# Exploring a minibinder against a lasso peptide biosynthesis B2 protein

The target is the lasso peptide biosynthesis B2 protein from Polycladospora coralii.

Target sequence (possibly one domain of the protein): MTKIFIFFQSYWYLFSYYRKLRKKGFPMVLKQIKIDSILKNKRKYIYEKKLIRSFTLACKYHFYNIECLERSLALYSLLNQYGYRVQFQVGVKQKPFLSHAWIETEIKELDESDLRNRFKVFIQINKENSK

Starting binder sequence: SPSAVNFVLFILLKNGFKFDSDGSAKDIEKEFEKFLKKSGFSPKEQKELIEMFQEVIKKVFKN

Backbone model:
Amino acid sequence: MTKIFIFFQSYWYLFSYYRKLRKKGFPMVLKQIKIDSILKNKRKYIYEKKLIRSFTLACKYHFYNIECLERSLALYSLLNQYGYRVQFQVGVKQKPFLSHAWIETEIKELDESDLRNRFKVFIQINKENSK
Amino acid sequence: SPSAVNFVLFILLKNGFKFDSDGSAKDIEKEFEKFLKKSGFSPKEQKELIEMFQEVIKKVFKN
Repeated sequence: MTKIFIFFQSYWYLFSYYRKLRKKGFPMVLKQIKIDSILKNKRKYIYEKKLIRSFTLACKYHFYNIECLERSLALYSLLNQYGYRVQFQVGVKQKPFLSHAWIETEIKELDESDLRNRFKVFIQINKENSK
Repeated sequence: SPSAVNFVLFILLKNGFKFDSDGSAKDIEKEFEKFLKKSGFSPKEQKELIEMFQEVIKKVFKN
């Protein structure tokens, strides 16, 4: 039951960010998540493996083509909802020249903190959650 | 203009803009210009986006 619920939450976040990015644009989406990042959540009562699997399946079987930007934004919101510490990052690297969006979090299987050393970071949004 | 830079970053992310060669910052800028000519943007908008892209390039190549 929890796994199915998290799957639909994940699917909805992915769907919502995919459409918001195209309707409102990225700058407006960033403004919204910066505002939302002020709020703190204290919930931490889920099995991380269930969250990871449900989110991964939602990305894999999504109707839309989910790329790093949609995935990272959705995961940022999902983890914040469940009270995890999470950061959203966008960077550009030189060789090869490309941009990438990722998250950094306390959930090791979802954490991409090692990318920070490979990219020039342009956007960083942090959500701290109290214990 | 952080919003303008963020819009350029979105264009790069959404379109999977990638440049593999050992070219200079100018070569990358020319490829972005080619990409913009195929877009729906006006010539004035393209010029503004190129200027914003130059800011991204400067920061990436500064190191």

All structures and outcomes here are computed rather than measured, so real binding may differ.

## Variant 1

Changing binder serine 21 to aspartate and lysine 59 to glutamate is predicted to be severely damaging. In the parent, which is the starting design, Ser21 sits in a loop without lasting target contact, while Lys59 in helix 3 rests against target Phe122. The variant adds negative charge at both sites and cannot be placed reliably on the target. The contacts do not explain so large a loss.

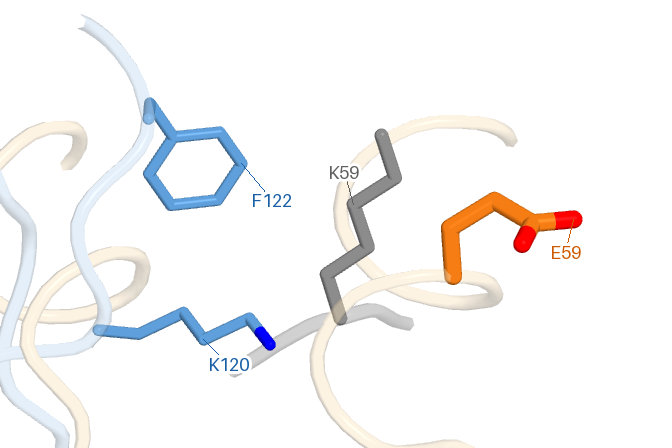
Lysine 59 to glutamate near target Lys120 and Phe122, overlaid on the parent's pose, with the old side chain gray, the new one orange and target residues blue. Dashes in these pictures mark polar contacts in a single prediction; the text counts only contacts that most of the models share.

## Variant 2

With leucine 9 to isoleucine, leucine 13 to tyrosine, lysine 14 to aspartate and phenylalanine 61 to leucine, the binder comes out far behind in the prediction. Its position becomes uncertain.

In the parent's helix 1, Leu9 lies against target Val90, Phe122 and Ile123. Leu13 meets target Leu69, Ser99 and His100 and hydrogen bonds to Ser99 through its backbone. Tyrosine may be too bulky there, and Asp14 could repel target Glu67, which Lys14 grazes. Phe61, in the tail, contacts target Gln94. No single cause can be separated out.

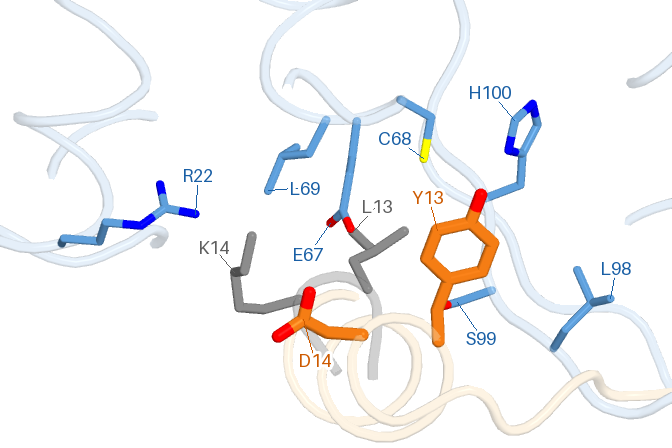
Leucine 13 to tyrosine and lysine 14 to aspartate, overlaid on the parent's pose near target Glu67, Leu69, Ser99 and His100.

## Variant 3

Predicted affinity is much lower with leucine 9 to glutamine and valine 56 to tyrosine. Both original residues, from helices 1 and 3, touch target Phe122. Glutamine brings a polar amide into Leu9's greasy surroundings, and tyrosine needs far more room than valine. Either could explain why no dependable binding arrangement emerges.

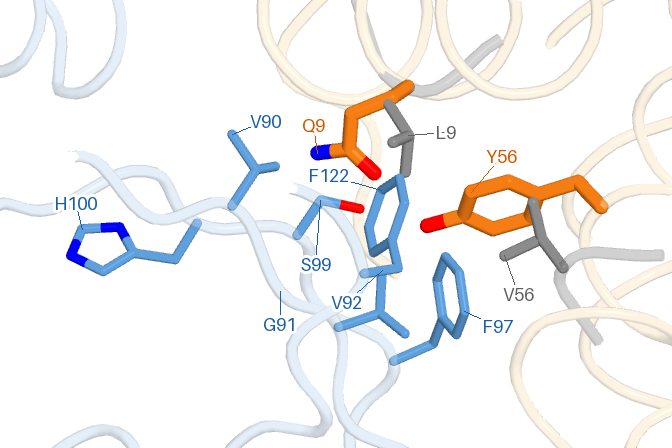
Leucine 9 to glutamine and valine 56 to tyrosine, with target Val90, Val92, Phe97 and Phe122.

## Variant 4

The combination of phenylalanine 7 to tyrosine, leucine 13 to tyrosine, lysine 14 to arginine and phenylalanine 61 to methionine is expected to be a much weaker binder. The model cannot settle on a placement. Binder Phe7 only brushes target Pro27, and arginine preserves the charge at 14. Suspicion therefore falls more on the changes shared with variant 2: a large ring at 13 and the loss of Phe61.

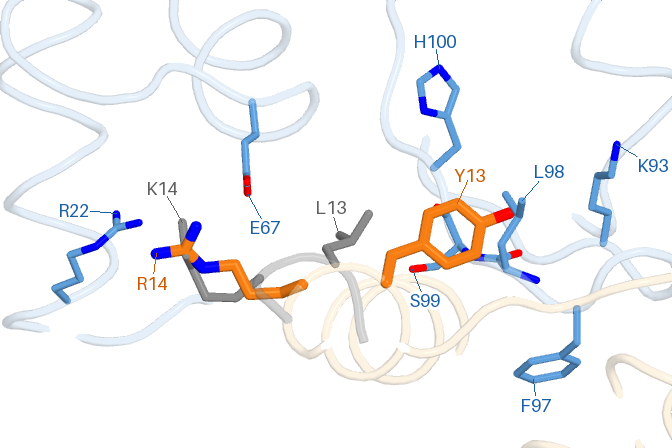
Leucine 13 to tyrosine and lysine 14 to arginine, overlaid on the parent's pose near target Arg22, Glu67, Ser99 and His100.

## Variant 5

Asparagine 6 to valine plus leucine 12 to phenylalanine, both in helix 1, puts the design far behind in the prediction. The parent's Asn6 touches target Leu30 and Ile123, and its Leu12 touches target Ser99. Valine looks chemically reasonable beside those hydrophobic neighbors, so a rigid ring crowding position 12 is perhaps the likelier problem. With no trustworthy complex, that remains a guess.

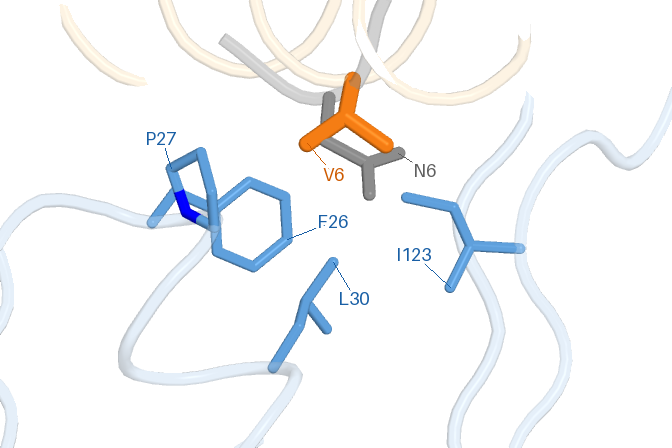
Asparagine 6 to valine, with target Phe26, Pro27, Leu30 and Ile123.

## Variant 6

Together, asparagine 6 to threonine, phenylalanine 10 to tyrosine, lysine 14 to arginine and valine 56 to isoleucine are predicted to be advantageous.

Thr6 keeps target Leu30 and trades Ile123 for Phe26 and Pro27, a nonpolar patch that should suit its methyl group. Tyr10 retains the old ring's contacts with target Leu21, Phe26 and Leu69. Arg14 forms salt bridges with target Glu67 and Glu70, although it also approaches the positively charged Arg22. Ile56 stays on target Phe122.

Elsewhere, binder Phe61 gains target Phe97, while Leu13 loses its backbone hydrogen bond and Lys18 leaves target Pro96. The credit belongs to the whole set, which is carried forward as the new parent.

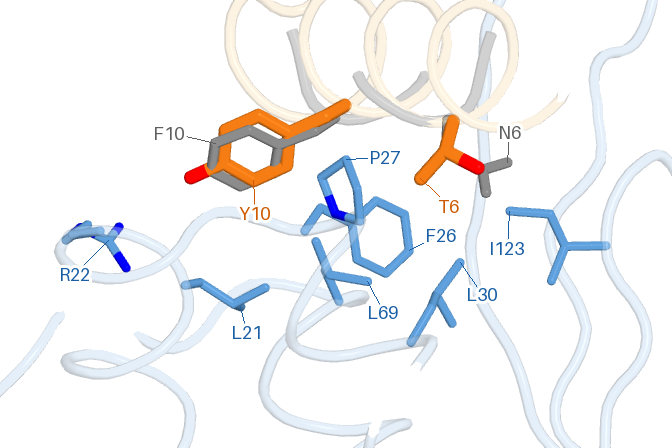
Asparagine 6 to threonine and phenylalanine 10 to tyrosine, with target Leu21, Phe26, Pro27, Leu30 and Leu69.

## Variant 7

Leucine 9 to isoleucine, leucine 12 to valine, lysine 18 to leucine and isoleucine 28 to arginine lower predicted affinity sharply. The pose is unreliable. In the parent, Leu12 and helix 2's Ile28 both touch target Phe97, and the loop residue Lys18 lies along target Leu98. Shortening one Phe97 partner and charging another may spoil that ring's hydrophobic seat. Isoleucine and valine also branch close to the backbone, which suits a helix less well than leucine does.

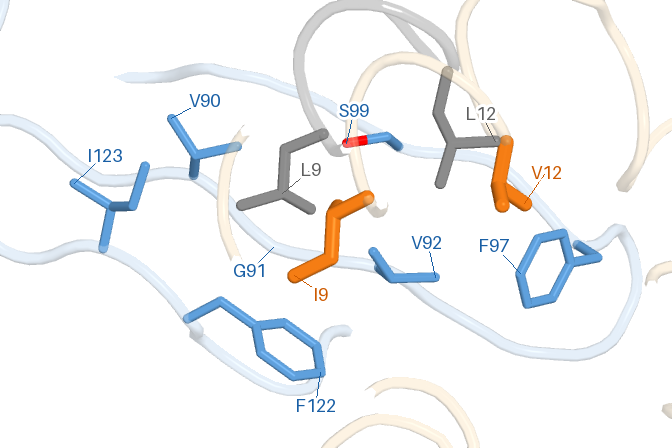
Leucine 9 to isoleucine and leucine 12 to valine, overlaid on the parent's pose near target Val90, Phe97, Ser99 and Phe122.

## Variant 8

A much weaker binder is expected from leucine 12 to valine with arginine 14 to asparagine. The model gives no firm placement. Valine may fall short of target Phe97 and Ser99, while neutral asparagine cannot make Arg14's salt bridges. Val12 also appears in variant 7, which makes it a suspect without isolating it.

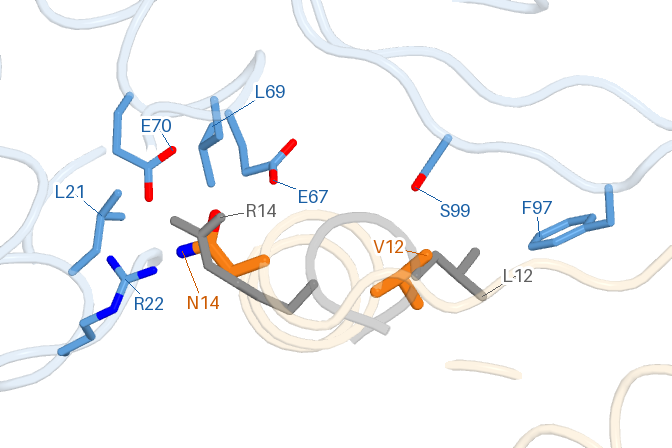
Arginine 14 to asparagine and leucine 12 to valine, with target Glu67, Glu70, Phe97 and Ser99.

## Variant 9

Threonine 6, leucine 13 and phenylalanine 19 each change to tryptophan, and phenylalanine 61 to serine. The result is predicted to be highly damaging, and its docking is ill defined. The parent's Phe19, in the loop after helix 1, touches target Phe97 and shares a backbone hydrogen bond with it. Tryptophans probably overfill these already occupied sites, while serine removes a ring that touches target Gln94 and Phe97.

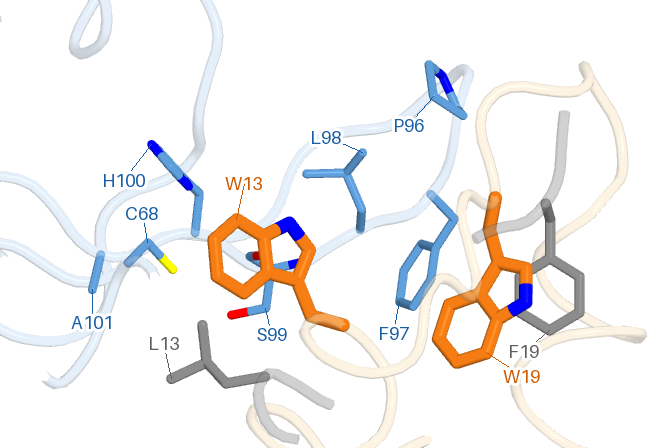
Leucine 13 and phenylalanine 19 to tryptophan, overlaid on the parent's pose near target Phe97, Leu98, Ser99 and His100.

## Variant 10

With leucine 12 to methionine and lysine 18 to arginine, the binder comes out ahead in the prediction. Each keeps its predecessor's partners: target Phe97 and Ser99 for Met12, and target Leu98 for Arg18. Flexible, unbranched methionine may adapt to this surface in a way that valine and phenylalanine cannot.

The visible changes lie elsewhere. Binder Thr6 picks up target Ile123, and Tyr10 hydrogen bonds to the backbone of target Leu21, a plausible use for its hydroxyl. Arg14 loses its salt bridges, so those appear dispensable. Both substitutions pass into the new parent.

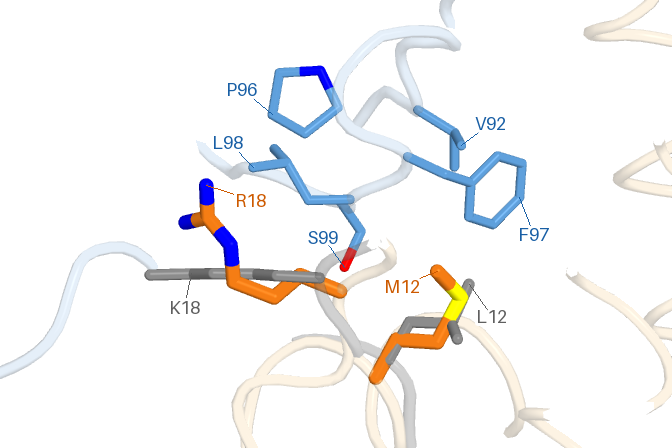
Leucine 12 to methionine and lysine 18 to arginine, with target Phe97, Leu98 and Ser99.

## Variant 11

Leucine 13 to methionine with serine 21 to aspartate gives far lower predicted affinity. No convincing complex forms in the model. Methionine preserves the hydrophobic character that Leu13 presents to target Leu69, Ser99 and His100, and binder Ser21 has no stable target partner. These contacts offer no clear explanation.

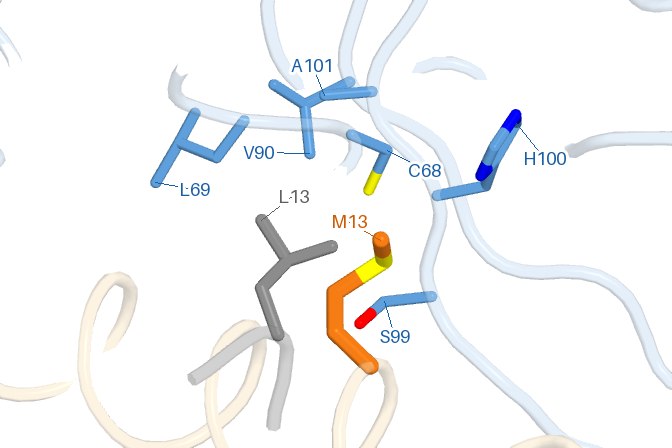
Leucine 13 to methionine, overlaid on the parent's pose near target Leu69, Ser99 and His100.

## Variant 12

Serine 3 to tyrosine with leucine 13 to methionine is predicted to be tolerated, ending about level with the parent. Near the start of helix 1, Tyr3 rests on target Pro27, which serine only skims. Met13 keeps leucine's partners and also reaches target Cys68, Val90 and Ala101, while binder Arg18 gains target Pro96. Methionine can apparently fit at 13, but the extra contacts bring no predicted gain, and the parent stays.

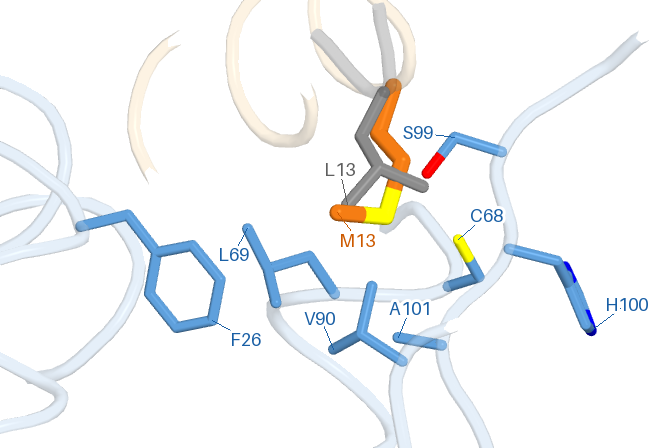
Leucine 13 to methionine, with target Cys68, Leu69, Val90, Ser99, His100 and Ala101.

## Variant 13

The prediction puts threonine 6 to tyrosine with isoleucine 57 to phenylalanine far behind. Tyr6 keeps target Ile123 and reaches Leu30, but gives up Phe26 and Pro27. In helix 3, Phe57 touches target Phe97 just as isoleucine does, and binder Arg18 again gains target Pro96. The ring at 6 may be too large for threonine's niche, though Phe57 could also strain the binder's own core.

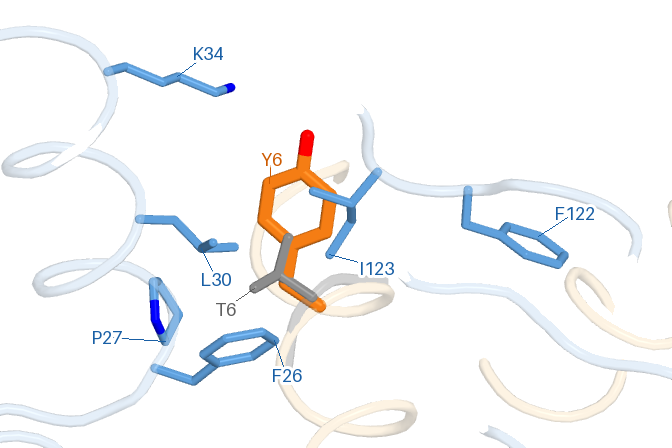
Threonine 6 to tyrosine, with target Phe26, Pro27, Leu30 and Ile123.

## Variant 14

Predicted affinity is about unchanged by serine 21 to aspartate with glutamate 48 to methionine. Neither the loop position nor the helix 3 position holds a target contact before or after. Binder Ile56 gains target Val92 and binder Val60 gains target Lys120, without displacing the parent. Asp21 is acceptable here, as Met13 is in variant 12, so variant 11's result seems to depend on the combination.

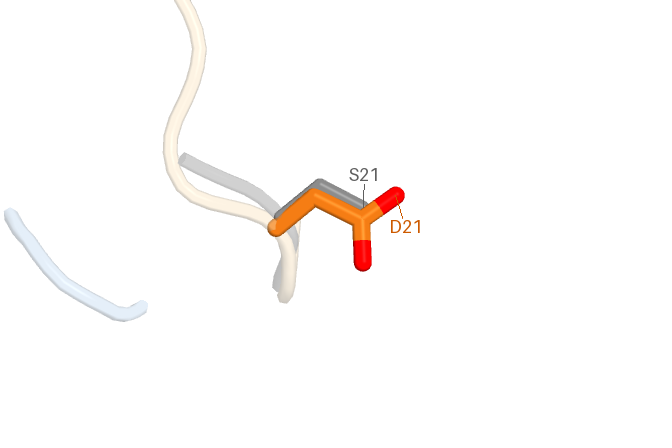
Serine 21 to aspartate, with no target residue close enough to be drawn.

## Variant 15

Leucine 9 to lysine, arginine 18 to methionine, isoleucine 28 to lysine and phenylalanine 61 to leucine are predicted to be very damaging. The binder's location becomes doubtful. The lysines put charges where the parent offers hydrocarbon to target Val90, Phe122, Ile123 and Phe97, and burying them would probably be costly. Altered contacts with target Leu98 at position 18 and Gln94 at position 61 may also contribute.

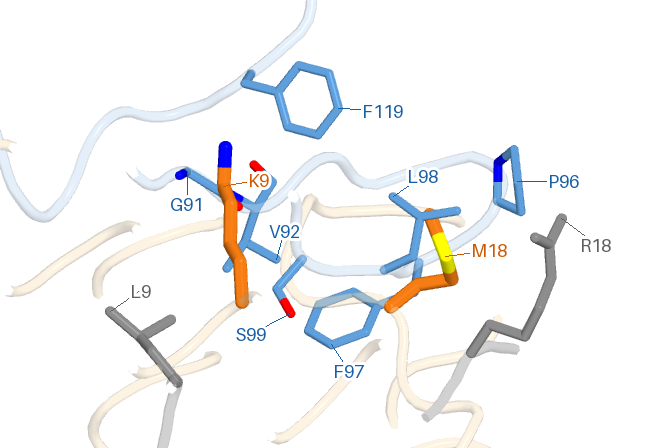
Leucine 9 to lysine and arginine 18 to methionine, overlaid on the parent's pose near target Val92, Phe97 and Leu98.

## Variant 16

With threonine 6 to phenylalanine, phenylalanine 19 to tryptophan, valine 60 to isoleucine and phenylalanine 61 to lysine, the design is expected to bind far more weakly. It has no well-supported pose. The parent's Val60, at the end of helix 3, nestles among target Val92, Gln94, Phe97 and Phe122, perhaps leaving little spare room. The variant also repeats earlier suspects: large rings at 6 and 19, and removal of Phe61.

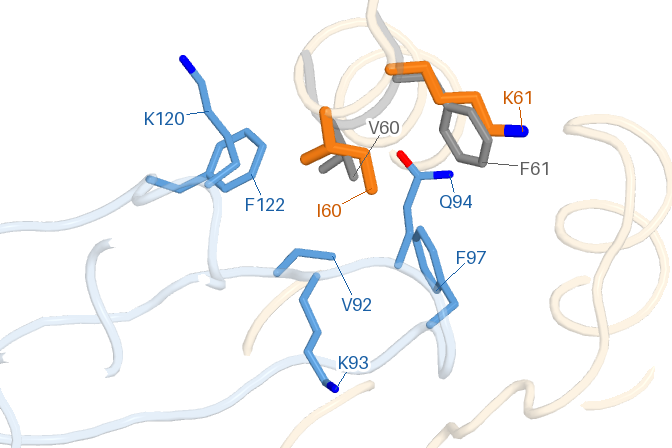
Valine 60 to isoleucine and phenylalanine 61 to lysine, with target Val92, Gln94, Phe97 and Phe122.

## Variant 17

Phenylalanine 17 to asparagine, arginine 18 to phenylalanine, isoleucine 56 to leucine and lysine 59 to leucine come out far behind in the prediction.

The binder's loop lets go: Asn17 loses target Phe97, Phe18 loses target Leu98, and Phe19 loses its backbone hydrogen bond to Phe97. Binder Thr6 also leaves target Ile123. Meanwhile, both new leucines hold target Phe122, Leu56 adds Val92 and Phe97, and Arg14 regains its salt bridges. The loop's grip therefore seems to matter more than these gains.

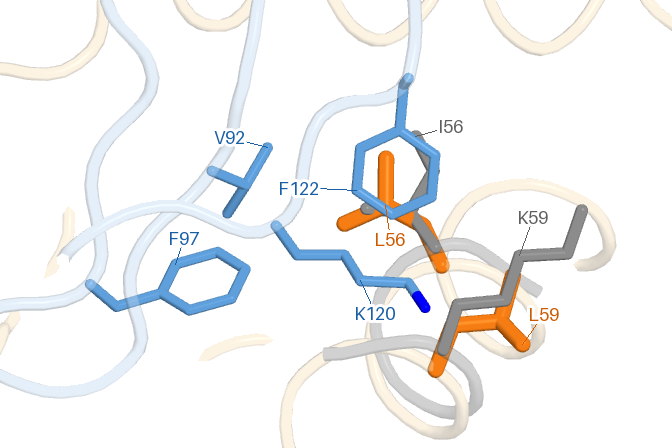
Isoleucine 56 and lysine 59 to leucine, with target Val92, Phe97, Lys120 and Phe122.

## Variant 18

Proline 2 to methionine with lysine 59 to glutamate is predicted to be roughly neutral, so the parent is kept. Met2 lightly touches target Phe122, where proline has no lasting contact, and binder Val5 now meets that ring too. Glu59 leans on Phe122 as lysine does, suggesting that the contact uses the side chain's hydrocarbon stem. Both of variant 1's substitutions are thus tolerated separately in other combinations, leaving its loss unexplained.

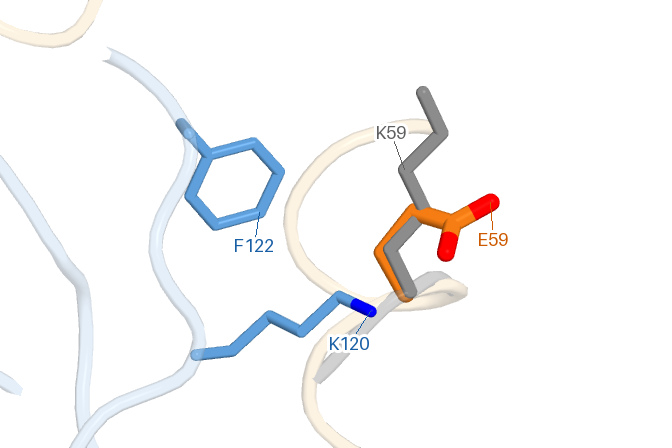
Lysine 59 to glutamate, with target Lys120 and Phe122.

## The final design and what the target wants

The best design overall is variant 10, which comes out far ahead of the start in the prediction and has a confidently modelled interface. It carries Thr6, Tyr10, Met12, Arg14, Arg18 and Ile56.

Final binder sequence: SPSAVTFVLYIMLRNGFRFDSDGSAKDIEKEFEKFLKKSGFSPKEQKELIEMFQEIIKKVFKN

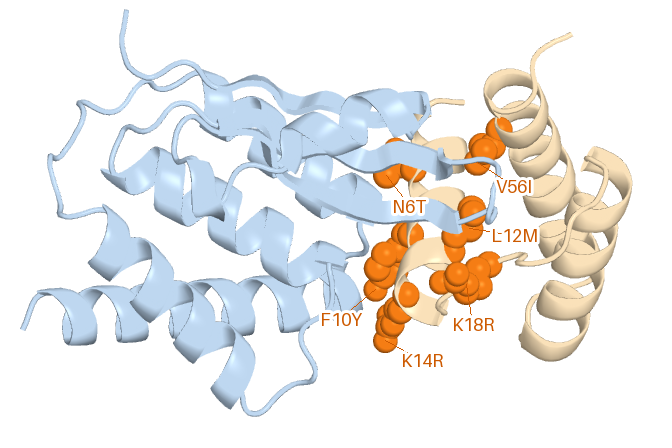
The whole final complex, with the target pale blue, the binder pale orange and side chains that differ from the start as orange spheres.

The predictions favor a mostly hydrophobic interface with carefully sized side chains, although no substitution is tested alone. On binder helix 1, they favor compact threonine at 6, leucine at 9 against target Val90, Phe122 and Ile123, and tyrosine at 10 against target Leu21, Phe26 and Leu69. Methionine suits 12, and leucine or, in some combinations, methionine suits 13.

Target Phe97 is the hub, surrounded by binder Met12, Phe17, Ile28, Phe53, Ile57, Val60 and Phe61. The predictions favor keeping that shell nonpolar, along with Phe19's backbone hydrogen bond and arginine at 18 beside target Leu98. Target Phe122 is best served by a modest aliphatic residue at binder position 56, while 59 can carry either charge. Arginine is retained at 14, but its salt bridges seem optional.

The changes to avoid, since they appear only in variants with much lower predicted affinity, are large rings at 6, 12, 13 or 56, valine at 12, tryptophan at 19, a positive charge at 28, and replacement of Leu9, Phe17 or Phe61.